# Recognising a charged and aromatic surface with an antibody Fv

A site that mixes tryptophans with arginines and acidic residues poses a chemical dilemma. Covering its rings means excluding water, while the charges beside them need either water or a suitable partner. Here an antibody Fv faces such a site on a polyketide cyclase/dehydrase/lipid transport protein from Micromonospora. All structures and changes in binding are predictions, not measurements.

Target sequence: MEVRGRWWNGSWGRMARRDIWLLSDGRLWKVRGRHGGDGGLQVSYDFTDEGSARKMVDRMMKTSAGTWRDLTEAVQQEANRRRAH

Starting Fv: VH: EVQLLESGGGLVQPGGSLRLSCAASGFNIRYSIVSWVRQAPGKGLEWVSSILDKKGIMYYADSVKGRFTISRDNSKNTLYLQMNSLRAEDTAVYYCARMPLNEEEIEANFDVWGQGTTVTVSS VL: QAVLTQPASLSASPGASASLTCTLRSGFSVGRYDIYWYQQKPGSPPQYLLRYFSDSDKQQGSGVPSRFSGSKDASANAGILLISGLQSEDEADYYCMIPGDDDYVFGGGTKLTVL

Numbering is sequential along each chain. Binder residues carry the prefix VH or VL, and unprefixed residues belong to the target. Each step mutates the best design so far, called the baseline.

## The VH loops

Step 1, VH R30Y in CDR-H1, leaves predicted binding about the same. Neither the starting design nor this variant can be placed reliably on the target, so no contacts can be assigned to the arginine or its aromatic replacement.

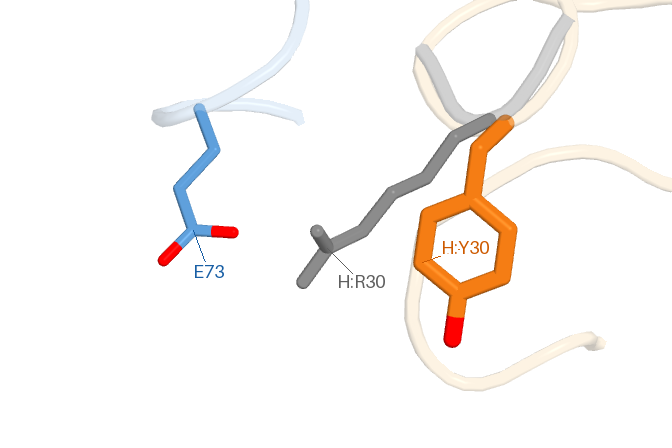
VH R30Y is shown with E73, with the old side chain gray, the new one orange and the target blue. In every panel, a dashed line is a polar contact in that particular model; the discussion ignores those that don't recur across predictions.

Step 2 pairs VH I106V in CDR-H3 with VL F53W in CDR-L2, and comes out level in the prediction. The binding geometry remains uncertain, and the starting design stays the baseline.

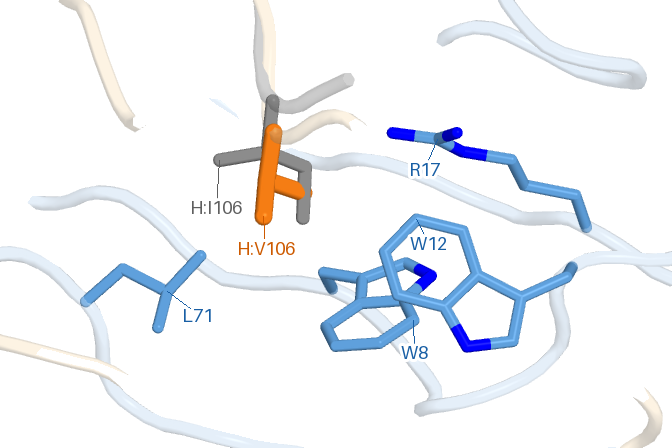
VH I106V is shown with W8, W12, R17 and L71.

Step 3 combines VH L52V in CDR-H2 with VH L101V and VH N102T in CDR-H3, and is predicted to be advantageous. A defined complex now emerges: VH V52 rests against R69, VH V101 against A74 and V75 of a target helix, and VH T102 against R82. Compact, beta-branched side chains may fit this surface better, though their individual effects cannot be separated. All three are carried forward.

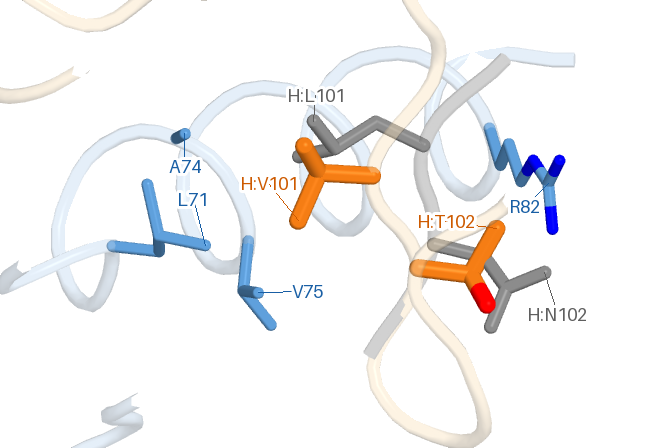
VH L101V and VH N102T are shown with L71, A74, V75 and R82.

Step 4, VH Y31F, is predicted to be tolerated. The tyrosine lies against E73, and its backbone hydrogen-bonds to that of A74. Phenylalanine loses this bond but touches E73, A74 and Q77, while VH K54 stops packing against E73. The changes seem to cancel, and tyrosine stays.

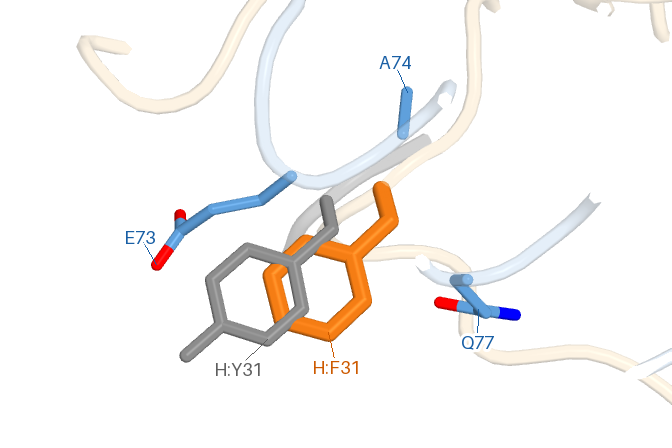
VH Y31F is shown with E73, A74 and Q77.

## CDR-H2 beside R69

Step 5, VH I57S, is expected neither to help nor to hurt. Isoleucine only grazes T67, W68 and R69, and serine makes no lasting contact. VH D53 also loses its packing and hydrogen bond with D70, which suggests that these contacts contribute little here. The baseline is unchanged.

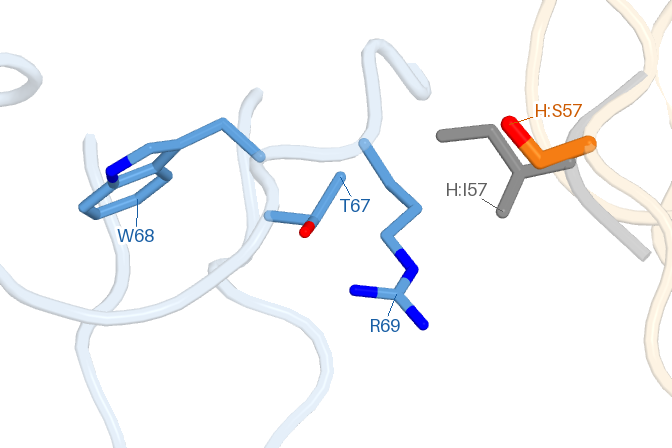
VH I57S is shown with T67, W68 and R69.

Step 6, VH Y59F, comes out even in the prediction. Removing the hydroxyl costs a hydrogen bond to R69, but the ring still lies against that arginine. The bond may be worth little more than the bonds to water it replaces. The mutation is not kept.

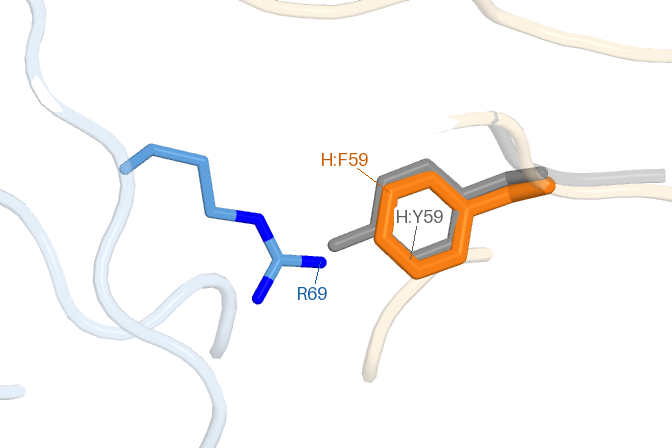
VH Y59F is shown with R69.

## CDR-L3 and the W12 loop

Step 7, VL Y104F, is expected to help. Both rings contact W12, so the gain may come from removing a polar hydroxyl near a largely nonpolar partner, or from adjustments nearby. VH V52 now reaches W8, and VH Y59 meets W12 and hydrogen-bonds to the G10 backbone, while VH D53 loosens from R69 and D70. This variant becomes the baseline.

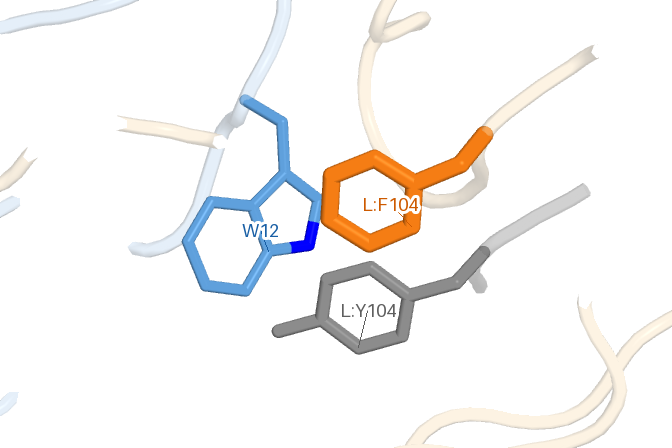
VL Y104F is shown with W12.

Step 8 introduces VH N28T, VH D53G and VL P99A, and is predicted to be damaging. VH T28 hydrogen-bonds to Q77, where asparagine has no stable contact. VH G53 retains only a light touch on L71, and VL A99 contacts W12 as proline does. Elsewhere, VH E105 gains a salt bridge to R17, but both it and VL D57 approach the acidic D38, and VL F53 leaves G37 and D38. Repulsion and lost packing may outweigh the new bonds, although no single mutation can be blamed. None is kept.

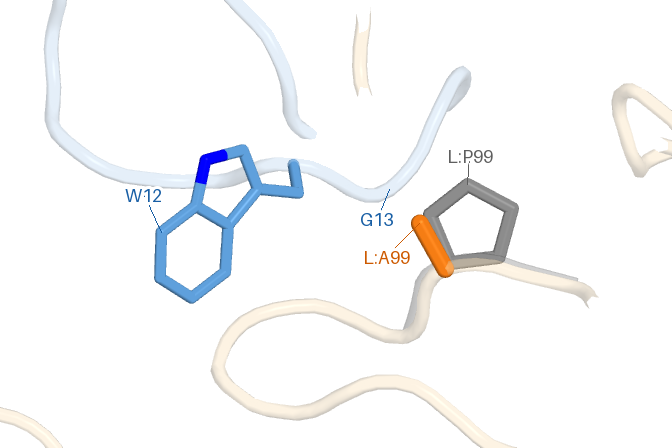
VL P99A is shown with W12 and G13.

## The charges facing CDR-H3 and CDR-L2

Step 9, VH E104I with VH I106E, comes out behind in the prediction. Either residue at VH 104 only brushes the target near W21. VH I106 packs against R6 and L71, whereas glutamate forms salt bridges with R6 and R17 and sits close to D19. The salt bridge from VH E105 to R34 disappears, VL F53 again leaves G37 and D38, and VL D57 nears D38. The new ion pairs plausibly fail to repay the lost packing and added repulsion. The baseline stands.

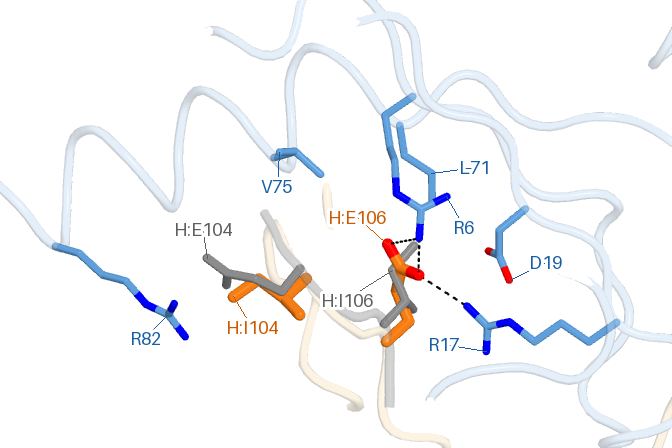
VH I106E and VH E104I are shown with R6, R17, D19, L71, V75 and R82.

Step 10, VL D57S, comes out ahead in the prediction. Aspartate forms a salt bridge with R14. Serine instead hydrogen-bonds to R14 and to the side chain and backbone of D38, against which it also packs. A neutral hydroxyl probably suits this spot because it can serve both charges, while a carboxylate attracts one and repels the other. Among other shifts, VH E105 gains a salt bridge to R17 but nears D19, and VH Y59 leaves W12. Serine joins the baseline.

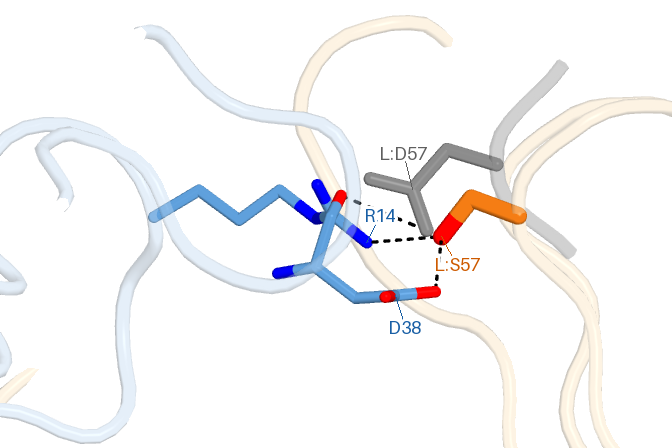
VL D57S is shown with R14 and D38.

## CDR-H1, CDR-H3 and their neighbours

Step 11 brings together VH N28D, VH A108M and VL P99A, and is predicted to be tolerated. VH A108 scarcely reaches W12, whereas methionine lies against both W8 and W12. VL A99 keeps its W12 contact, and VH V52 and VH Y59 join it. Along the helix, however, VH 28 and VH S32 lose hydrogen bonds to Q77, and CDR-H3 loses packing against A74 and R82. One region's gain appears to offset the other's loss, and the baseline holds.

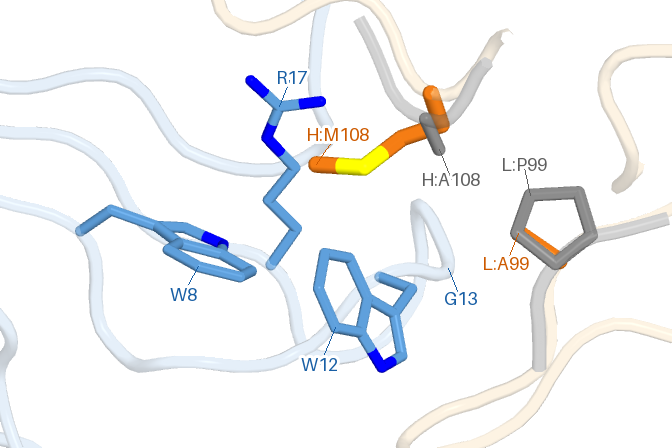
VH A108M and VL P99A are shown with W8, W12, G13 and R17.

Step 12, comprising VH I57L, VH E105D and VL S57G, is expected to hurt. Leucine preserves the R69 contact, and the shorter acid keeps its salt bridges to R17 and R34 while adding R6. Glycine gives up serine's hydrogen bonds to R14 and D38, and CDR-H1 loses its bonds to Q77. The missing serine hydroxyl is a plausible cause, but it is not isolated here. These mutations are dropped.

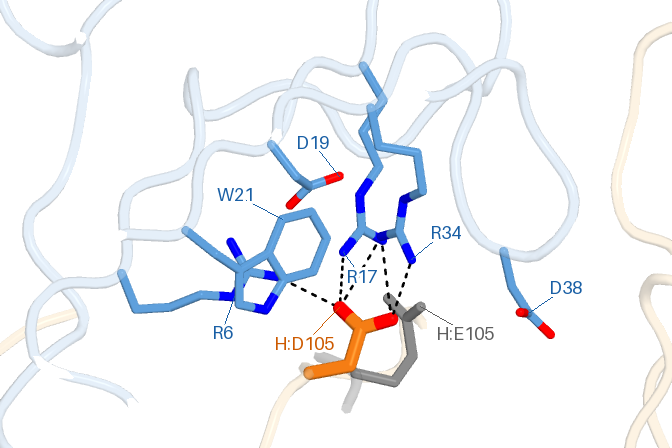
VH E105D is shown with R6, R17, D19, W21, R34 and D38.

Step 13, VH N28D with VH A108M, makes no clear difference to predicted binding. Packing around W12 again grows, while the Q77 hydrogen bonds and CDR-H3 contacts with R82 and R6 are lost. The resemblance to step 11 suggests that VL P99A matters little in this setting. The pair is not adopted.

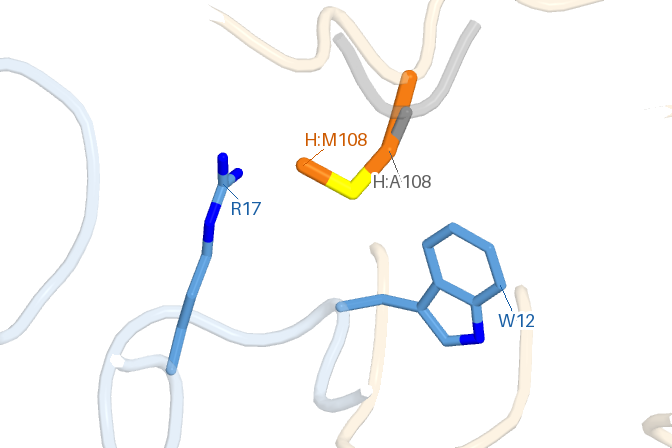
VH A108M is shown with W12 and R17.

Step 14 combines VH Y59F, VH A108Y and VL D34G, and is predicted to be severely damaging. The Fv no longer has a dependable position on the target, so only the old contacts offer clues. The mutations remove the VH Y59 hydroxyl that bonds to G10 and R69, put a bulky ring near W12, and delete the salt bridge from VL D34 to R14. VH Y59F alone is tolerated on an earlier baseline, which casts more suspicion on the other two without settling the cause. All are discarded.

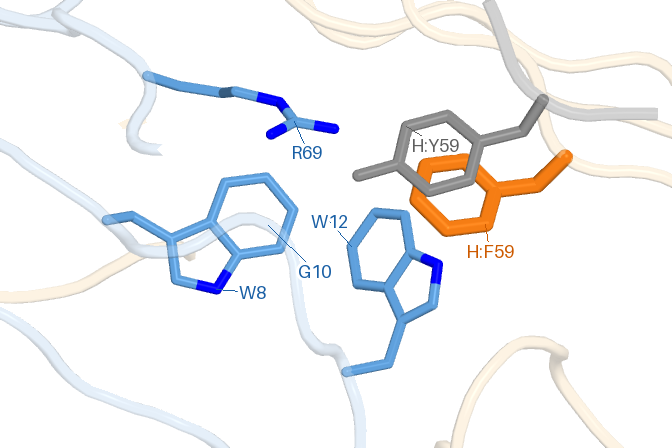
VH Y59F is shown with W8, G10, W12 and R69.

Step 15, VH A108M alone, is predicted to be neutral. Methionine, VH V52 and VH Y59 close around W12, but VH N28 and VH S32 release Q77, and VH V101 leaves A74. The trade between loop and helix thus occurs even without VH N28D. The baseline keeps its alanine.

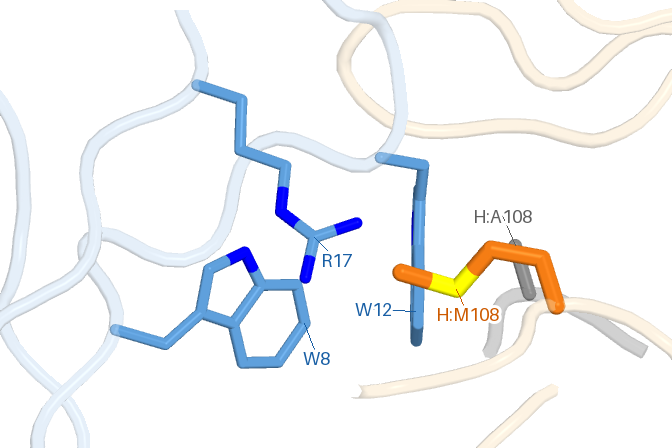
VH A108M is shown with W8, W12 and R17.

Step 16, VH S32G with VH A108M, is predicted to be advantageous. Glycine gives up serine's hydrogen bond and only skims Q77. Methionine contacts W12 and R17, VH V52 and VH Y59 reach W12, and VH P100 settles against E78, although other CDR-H3 contacts with R82, R6 and R17 are lost. Comparison with step 15 credits the difference to glycine, at least when methionine is present. Its small size or flexibility may let the loops accommodate W12 and the helix together. Both mutations are kept.

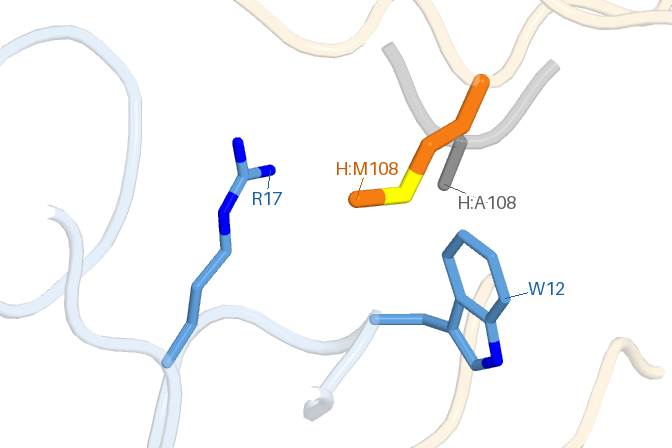
VH A108M is shown with W12 and R17.

## The whole interface

The design from step 16 is the best overall and comes out far ahead of the start in the prediction, with a confidently modelled interface. It carries VH S32G, VH L52V, VH L101V, VH N102T, VH A108M, VL D57S and VL Y104F.

Final Fv: VH: EVQLLESGGGLVQPGGSLRLSCAASGFNIRYGIVSWVRQAPGKGLEWVSSIVDKKGIMYYADSVKGRFTISRDNSKNTLYLQMNSLRAEDTAVYYCARMPVTEEEIEMNFDVWGQGTTVTVSS VL: QAVLTQPASLSASPGASASLTCTLRSGFSVGRYDIYWYQQKPGSPPQYLLRYFSDSSKQQGSGVPSRFSGSKDASANAGILLISGLQSEDEADYYCMIPGDDDFVFGGGTKLTVL

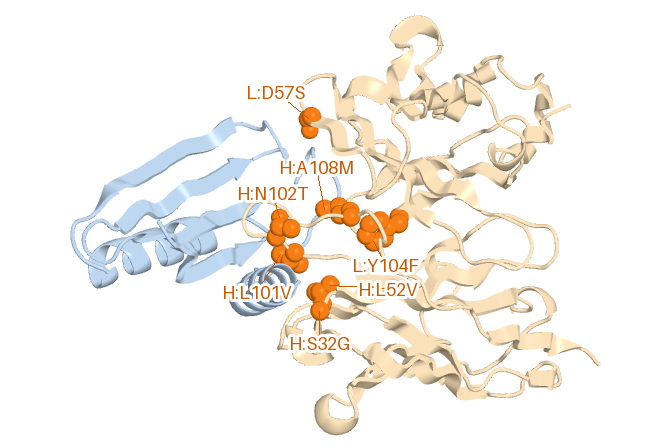
The final complex is shown with the target pale blue, the binder pale orange and the side chains that differ from the start as orange spheres.

The predictions favor a largely nonpolar enclosure for W12, built from VH I33, VH V52, VH Y59, VH M99, VH M108, VL P99 and VL F104, with phenylalanine preferred to tyrosine at the last position. Toward the helix they favor compact residues: VH V101 and VH T102, introduced together with VH V52, and glycine at VH 32 alongside VH M108. VH I106 supplies aliphatic packing against W8, R17 and L71.

Around this core, the modelled salt bridges include VH K54 with D70 and E73, VH E105 with R17 and R34, and VL D34 with R14. At VL 57, between R14 and D38, the predictions prefer a small, neutral side chain that can hydrogen-bond to both.

The warnings come from combined mutations and are less certain. The predictions disfavor designs that put an acid at VH 106 beside D19, strip the side chain from VL 34 or VL 57, or place a large ring at VH 108. On this surface of mixed charges, an added salt bridge is no assurance of better predicted binding.